Biochemist: The target is an Fe/B12 periplasmic-binding domain-containing protein from Alphaproteobacteria, possibly just one domain of it: MDLTTTCSRFTKSVCFGLAAALGLLALPQASFTAQAQEGSRVVAVGSSATEIVYALGQQHRLVAVDTTSTYPEAATELPDVGYMRALSAEGLLSVEPDLVLMMEGSGPAATLDVLKASSVPLVAVPEGFTKQAVLEKIEVIGEALNVPDKAKALSETVAADLDAAIAEAADTSTRPRVMFVLSISGDRLTVSGTNTAADAIIELAGGVNAMDSFEGYKPVVTEALLSARPDVVLMMTRHGAEDMKDAMNRVPALDQTPAGQNEAYIAMKGSYLLGFGPRTADAIRELSSKLKKLTPEG

The starting design is a 77-residue minibinder: MDEDEEVVEILLMLIYEAYEILEHIPEEEFGELVRDLLRSIPRRDFNFDNPRIRRAYNEFMAILEELEAAYRAYRRR

Folding the sequences together gives this model.
């Protein structure tokens, strides 16, 4: 190489000074950027992202999590950088992360803009409510953490668990009509239509969404409730089954549905039921088991 | 379950509900829904020395304020 063979003659003092200065300036910048991608100070934002980091055995790399990260319980001992949809860039950057794993839908947009302008790698983890979406979260996080073999192994286990749970749930002579209730306001219900996490988990667990004429969430009037004829009401846990029964008793229109007549009410923890992370097969099995107990026909 | 963990779980559920309301529900409904969310807050002293309770509570109150502001804007139309 021309530089190596003649450097001592043409570049006596200048070659020594220039080579050292150029090498130091170029190498530190490139090395710093590459090392930031390895992630030894990871922030996980979103419950399913945190669960996946733990399921990959990578929790020793976590320096903080967001407020939704309640499982496993050990995650609650980590510094909390705020609620995933209301993050502050200063709060997040103050833990000096070298990698941020962030579920799609995190925010606010102004915080995301500041993070993108920083030197810290920000990995967006796609959100979704299918088997493939769960596996994609694992793949994206595994790649970001540079543990693709562990992500492949976890994906294979989770895929097999999901396939088994879905098949077990589908092994039924009937599919109960399930209404997911987001909230109760007086005698009015706000319920899930299609294209929601609630809609997806109902279908995966062997039920049918009773509210299939609209997307997202809507408050419903008595006529719509009676027309939908739900066999089961599903809700996130508030104060246990007794609180749910009292709340549903305040909705007289339910008395004219199979769900109300049979008091067929299910409460499950929201992050478990709707999180679409590594525990989704367990959530499917639990919901399916409860549906079968409340609507035995066969 | 630890009392503090139960409070955090309730607040997270209320925050989730509030965000789904903001994203999916017509603004004309927000007045009644905000009142119902407020009534859903546990009736006890919170351990605000626990930073997770403090952050969840502050976020819940912030999203409630956003719903209320959106409702006020709707009423002015």
């Amino acid at each position: 190489m021309d530089l190596t063979t003649t450097c001592s003659r043409f570049t006596k003092s200048v070659c020594f000074g220039l080579a050292a200065a150029l090498g130091l300036l170029a190498l530190p910048q490139a090395s710093f950027t590459a090392q930031a991608q390895e992630g030894s100070r990871v922030v996980a934002v979103g419950s399913s992202a945190t669960e996946i980091v733990y399921a990959l055995g990578q929790q020793h790399r976590l320096v903080a999590v967001d407020t939704t990260s309640t499982y496993p319980e050990a995650a609650t001992e980590l510094p909390d950088v705020g609620y995933m949809r209301a993050l502050s860039a200063e709060g997040l950057l103050s833990v000096e992360p070298d990698l941020v794993l962030m579920m799609e839908g995190s925010g606010p947009a102004a915080t995301l803009d500041v993070l993108k302008a920083s030197s810290v790698p920000l990995v967006a983890v796609p959100e979704g409510f299918t088997k493939q979406a769960v596996l994609e979260k694992i793949e994206v996080i595994g790649e970001a953490l540079n543990v693709p073999d562990k992500a492949k192994a976890l994906s294979e286990t989770v895929a097999a668990d999901l396939d088994a749970a879905i098949a077990e749930a589908a092994d039924t002579s009937t599919r109960p009509r399930v209404m997911f209730v987001l909230s109760i306001s007086g005698d009015r219900l706000t319920v899930s239509g299609t294209n929601t996490a609630a809609d997806a988990i109902i279908e995966l667990a062997g039920g049918v969404n009773a509210m299939d004429s609209f997307e997202g969430y809507k408050p419903v009037v008595t006529e719509a409730l009676l027309s939908a004829r739900p066999d089961v009401v599903l809700m996130m846990t508030r104060h246990g089954a007794e609180d749910m029964k009292d709340a549903m008793n305040r909705v007289p229109a339910l008395d004219q549905t199979p769900a109300g007549q049979n008091e067929a009410y299910i409460a499950m923890k929201g992050s478990y039921l709707l999180g679409f992370g590594p525990r989704t097969a367990d959530a499917i099995r639990e919901l399916s088991s409860k549906l079968k107990k409340l609507t035995p026909e066969g | 379950m630890d009392e503090d963990e139960e409070v955090v779980e309730i607040l997270l559920m209320l925050i989730y509900e509030a965000y789904e309301i903001l994203e999916h529900i017509p603004e004309e409904e927000f007045g009644e829904l905000v009142r119902d969310l407020l009534r859903s807050i546990p009736r006890r002293d919170f351990n605000f020395d626990n930073p997770r309770i403090r952050r969840a509570y502050n976020e819940f109150m912030a999203i409630l304020e956003e719903l209320e502001a959106a409702y006020r804007a709707y009423r002015r139309r």

How does it sit?

Structural biologist: The structures and binding effects described here are all computed predictions, not experimental measurements. The binder's helix 1 supplies much of the interface, lying against target residues including Y83, L182 and M236. The following loop rests on the target strand around Y217, helix 2 reaches the target's S185 and R188, and helix 3 meets its D80 loop.

Biochemist: What does M13F do as a first step?

Structural biologist: Predicted affinity falls relative to the start. On helix 1, methionine and phenylalanine both lie against the target's M236 and R238, so the contacts don't explain the drop. Perhaps a rigid ring fits less comfortably there.

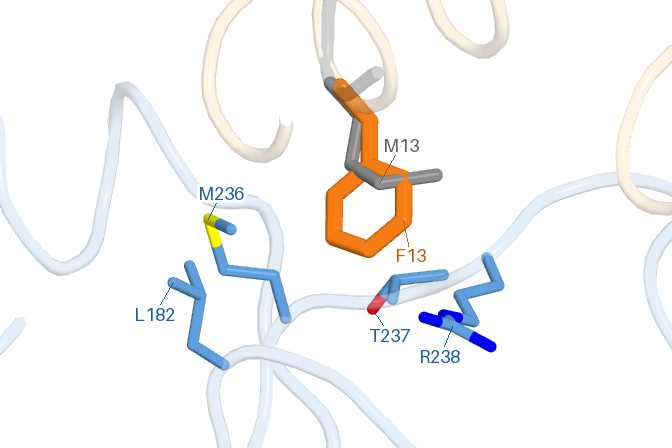
M13F, with the old side chain gray, the new one orange, and target residues L182, M236, T237 and R238 blue. Dashes in these pictures mark polar contacts in a single prediction; some don't hold up in repeat predictions, and the text doesn't count them.

Biochemist: And E59L, on helix 3?

Structural biologist: It underperforms in silico. Leucine keeps glutamate's contact with the target's Y83 and adds A86. Elsewhere, contacts come and go: the binder's M13 leaves target R238, for instance, and its H24 leaves target Y217. Those shifts may outweigh the gains.

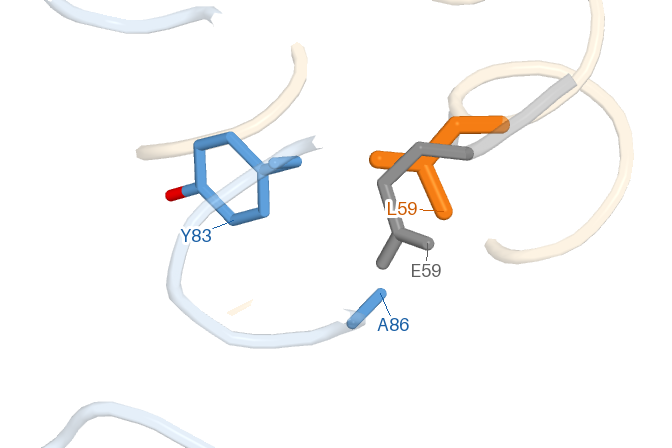
E59L beside target residues Y83 and A86.

Biochemist: What about shortening an acid on helix 1 with E17D?

Structural biologist: Predicted binding is reduced. Aspartate still touches the target's L182 and pairs with R238, but loses the contact and hydrogen bond with S183. The shorter side chain may hold its charge in a less favorable spot.

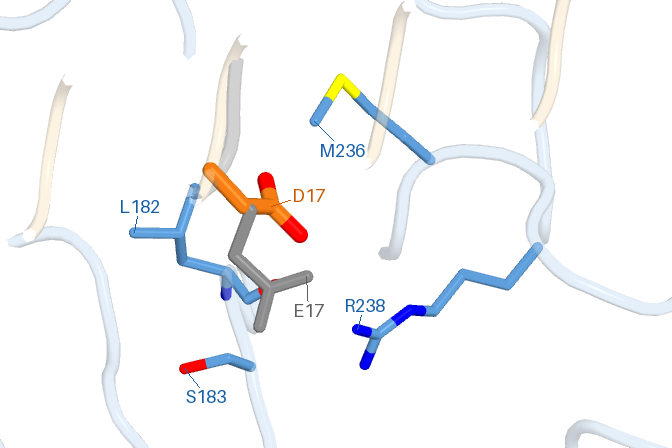
E17D among target residues L182, S183, M236 and R238.

Biochemist: How does Y19E fare on the same helix?

Structural biologist: Predicted affinity rises, and this becomes the running best. Tyrosine rests against the target's Y83 and R85. Glutamate keeps both contacts, adding a hydrogen bond to Y83 and a salt bridge to R85, which no longer pairs with the binder's E23. Position 19 seems a better place for that charge, since one carboxylate serves two partners.

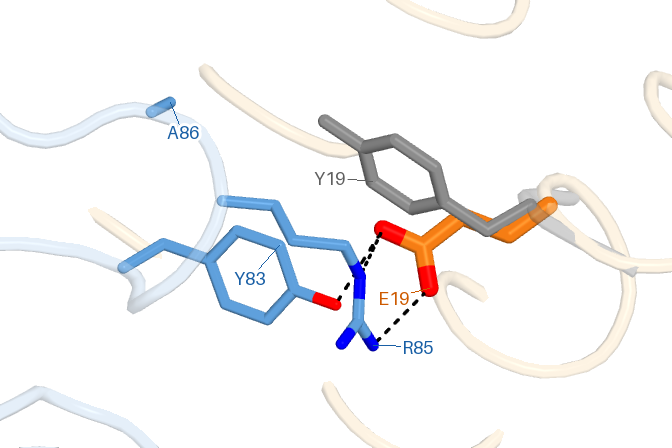
Y19E with target residues Y83, R85 and A86.

Biochemist: With Y19E carried forward, what does L12W do?

Structural biologist: It is far inferior by the score. This helix 1 leucine nestles against the target's T67, T68 and Y83. Tryptophan keeps only T68 of those and meets G270 and S271 instead, suggesting that it is too bulky for leucine's niche.

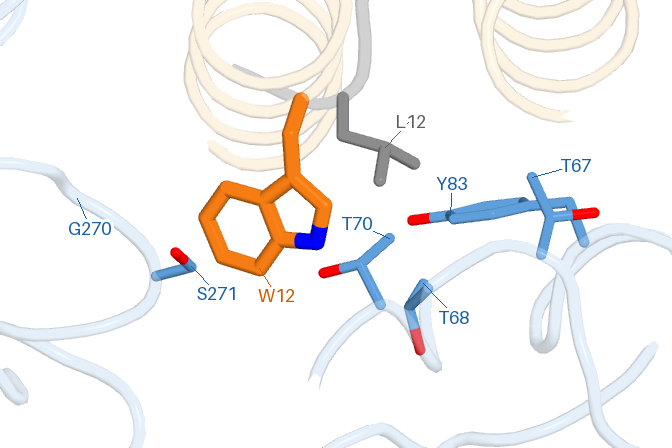
L12W amid target residues T67, T68, Y83, G270 and S271.

Biochemist: And R55H, on helix 3?

Structural biologist: It outperforms the running best in silico and is kept. Arginine forms a salt bridge with the target's D80 and a hydrogen bond to its backbone. Histidine gives up the salt bridge but hydrogen-bonds to D80 and stays against D80 and G82, while the binder's E59 gains contact with target A86. A compact polar ring may seat better on this loop.

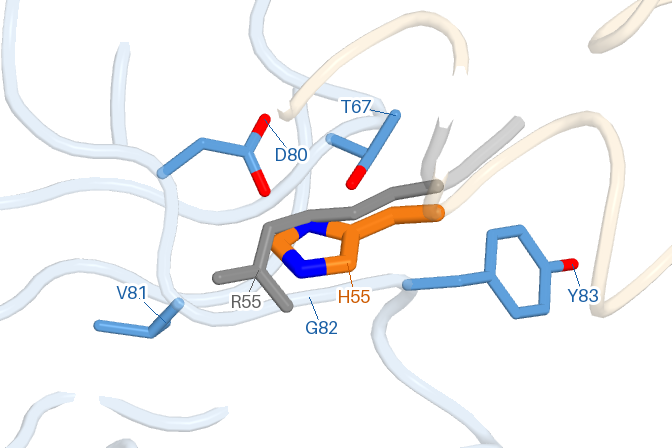
R55H near target residues D80, V81, G82 and Y83.

Biochemist: Building on Y19E+R55H, what comes of E29D?

Structural biologist: Predicted binding is unchanged, so the running best stands. Either acid on helix 2 pairs with the target's R188. Aspartate loses the contact with target P219, which apparently contributes little.

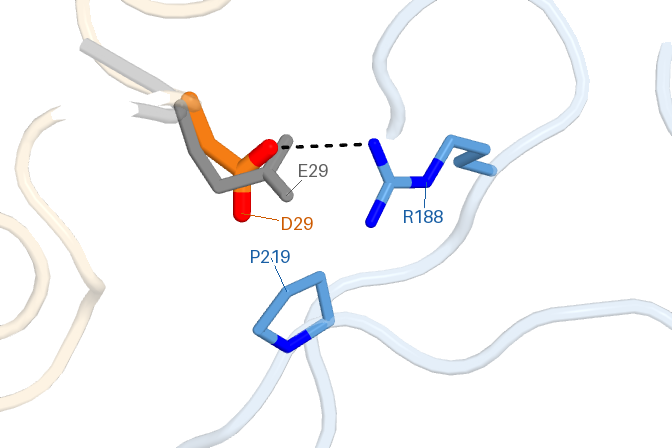
E29D beside target residues R188 and P219.

Biochemist: What about I25V, in the loop after helix 1?

Structural biologist: The two are level by the score. Isoleucine touches the target's T190, Y217, K218 and P219, whereas valine reaches only P219. The extra contacts seem to matter less than their extent suggests.

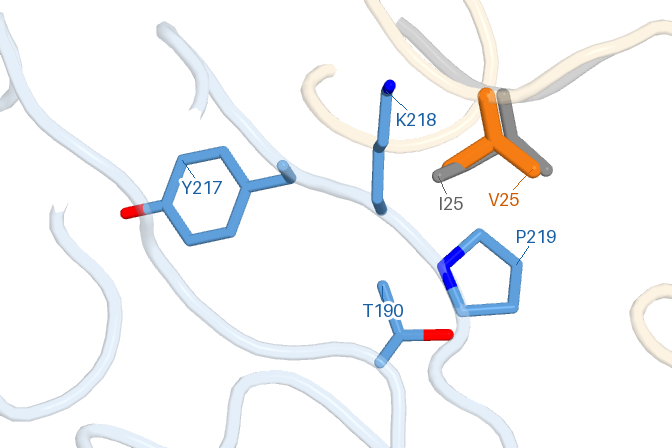
I25V with target residues T190, Y217, K218 and P219.

Biochemist: How does L33I compare?

Structural biologist: Predicted affinity holds steady. Leucine on helix 2 only grazes the target's S183, S185 and T190, and isoleucine just brushes S185, so there is probably little to lose.

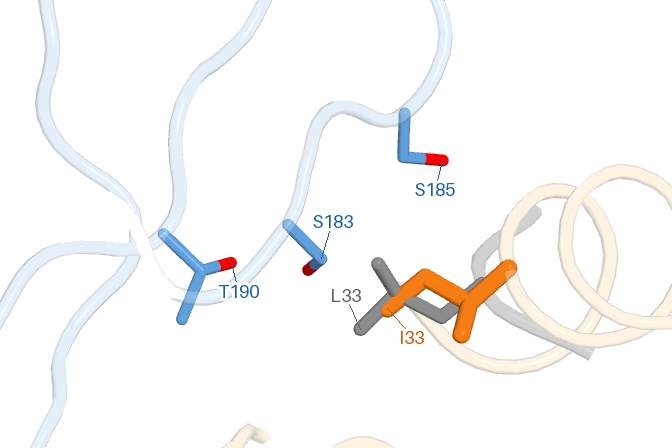
L33I near target residues S183, S185 and T190.

Biochemist: Back on helix 1, what does M13N do?

Structural biologist: It ties with the running best in silico. Asparagine stays against the target's M236, loses R238 and hydrogen-bonds to the backbone of T237. That bond may offset the lost packing, so a small polar residue is tolerated where phenylalanine is not.

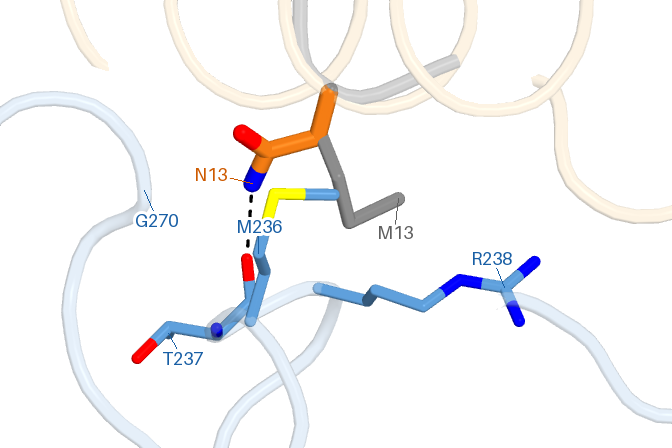
M13N among target residues M236, T237, R238 and G270.

Biochemist: And E59W?

Structural biologist: Predicted binding stays about the same. Tryptophan retains the target's Y83 and A86 and also reaches R85, without benefit. The local contacts don't explain why it is tolerated when leucine, in the starting design, is not.

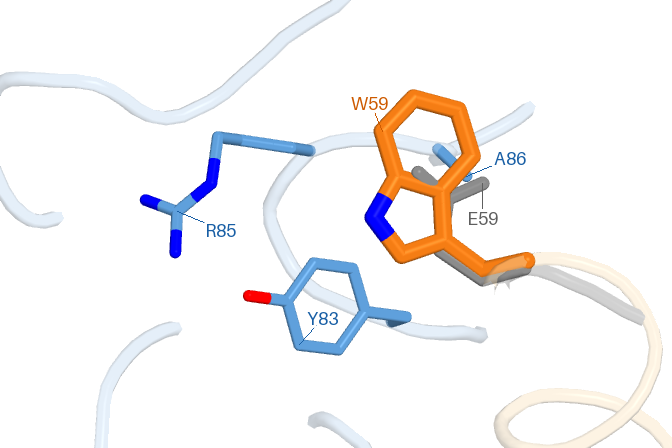
E59W beside target residues Y83, R85 and A86.

Biochemist: What happens with E5S, early in helix 1?

Structural biologist: This step is neutral by the score. Glutamate leans on the target's T76, while serine finds no lasting partner, and the binder's R52 loses a hydrogen bond to the backbone of target S69. Both interactions look dispensable.

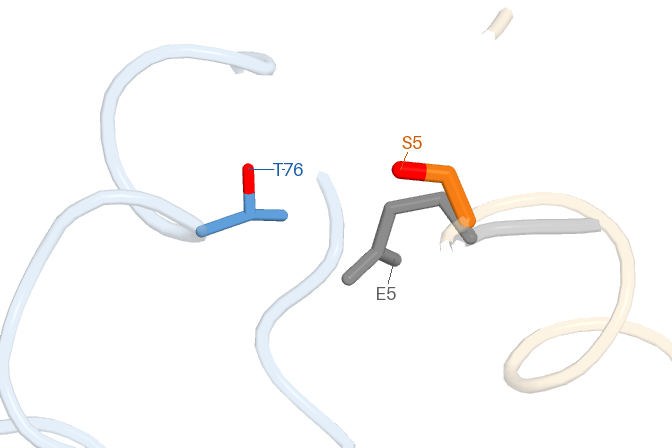
E5S with target residue T76.

Biochemist: And M1A, at the binder's N terminus?

Structural biologist: Predicted affinity hardly moves. Methionine only skims the target's K269 and alanine makes no stable contact, as fits a peripheral position.

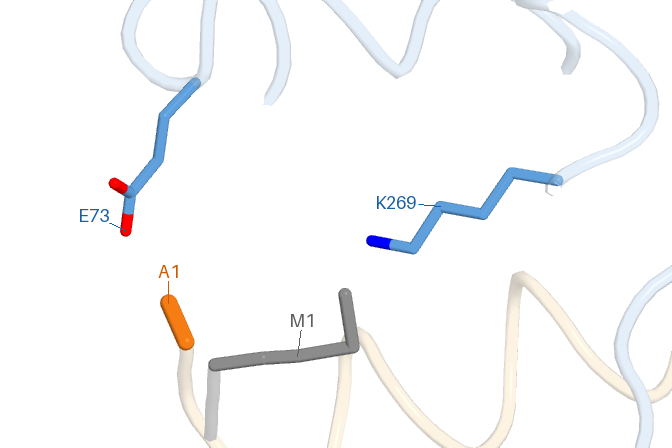
M1A near target residues E73 and K269.

Biochemist: What does E9D give?

Structural biologist: An equivalent design in silico. Both acids reach from helix 1 to form a salt bridge with the target's K269, so length appears unimportant here.

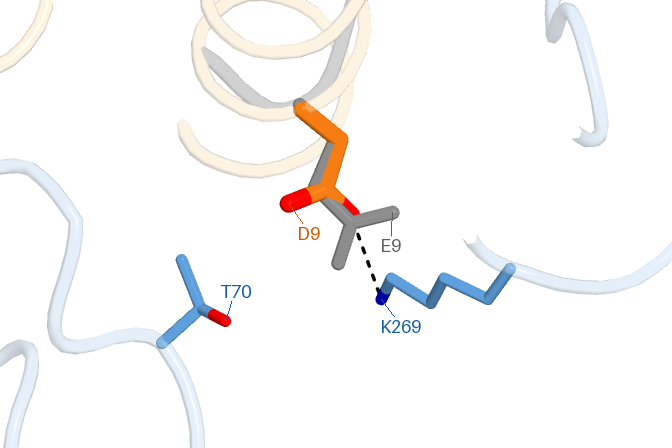
E9D beside target residues T70 and K269.

Biochemist: How about I15K, also on helix 1?

Structural biologist: Predicted affinity falls sharply. Both side chains lie against the target's Y83, so no lost partner accounts for it. Plausibly, isoleucine gives the aromatic ring a snug nonpolar surface, while lysine brings a charge that is costly to shield from water.

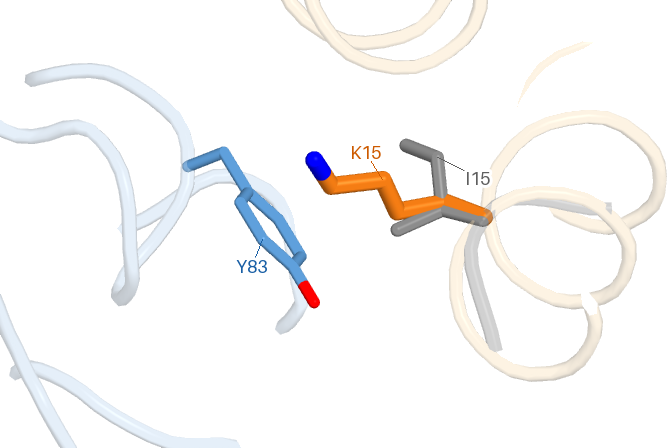
I15K with target residue Y83.

Biochemist: What is the result of E17V?

Structural biologist: Predicted binding is essentially unchanged. Valine keeps the target's L182 but loses S183 and the salt bridge to R238. Since aspartate keeps that bridge and underperforms, charge pairing alone seems not to decide this position. Valine's nonpolar contact with L182 may compensate for its losses.

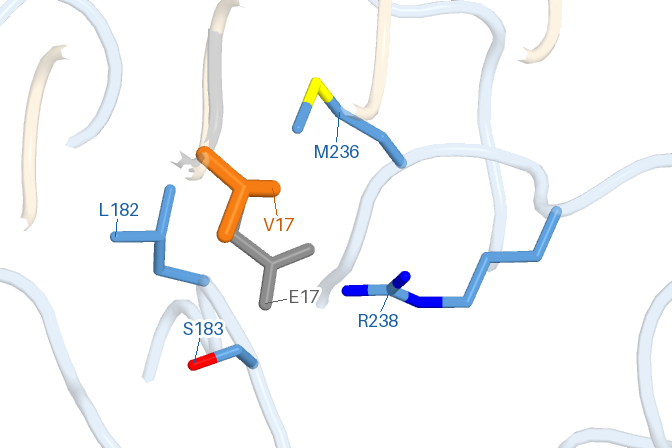
E17V among target residues L182, S183, M236 and R238.

Biochemist: And H24R, at the end of helix 1?

Structural biologist: It is inferior by the score. Histidine and arginine both rest on the target's G216 and Y217, leaving the cause unclear. A compact ring may suit that surface better than a long, charged chain.

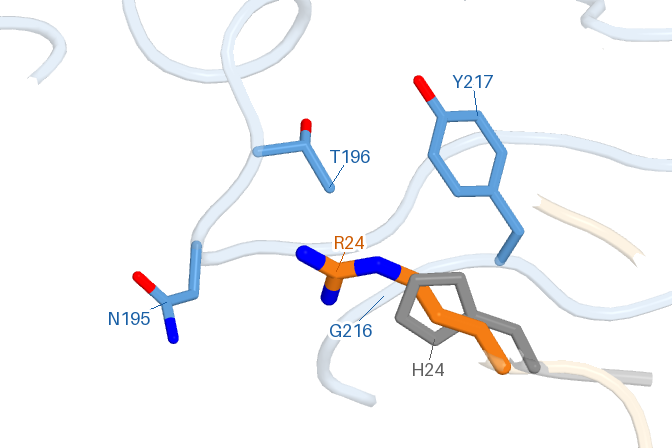
H24R near target residues N195, T196, G216 and Y217.

Biochemist: Which design is best overall?

Structural biologist: Y19E+R55H, with no other edit carried forward. It far outperforms the start in silico, and its interface is predicted with confidence: MDEDEEVVEILLMLIYEAEEILEHIPEEEFGELVRDLLRSIPRRDFNFDNPRIRHAYNEFMAILEELEAAYRAYRRR

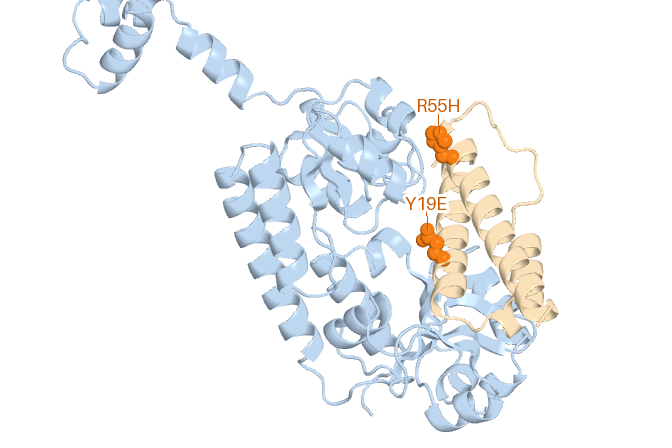
The whole final complex, with the target pale blue, the binder pale orange and the Y19E+R55H side chains as orange spheres.

Biochemist: So what does this target want from a binder?

Structural biologist: The predictions favor aliphatic side chains at binder positions 12 and 15 against the target's Y83, glutamate at 19 to engage its Y83 and R85, and histidine at 55 against its D80 loop. Histidine is also preferred to arginine at binder position 24. The binder's Y16, E20, E32, D36 and R52 make further contacts, though no edit tests them. Binder positions 1, 5, 9, 25, 29 and 33 accept the modest changes tried, without gain.

Above all, the predictions disfavor tryptophan's bulk at binder position 12 and lysine's charge at 15, followed by phenylalanine at 13, aspartate at 17 and leucine at 59. They appear to reward a side chain's fit more than extra contacts or salt bridges as such.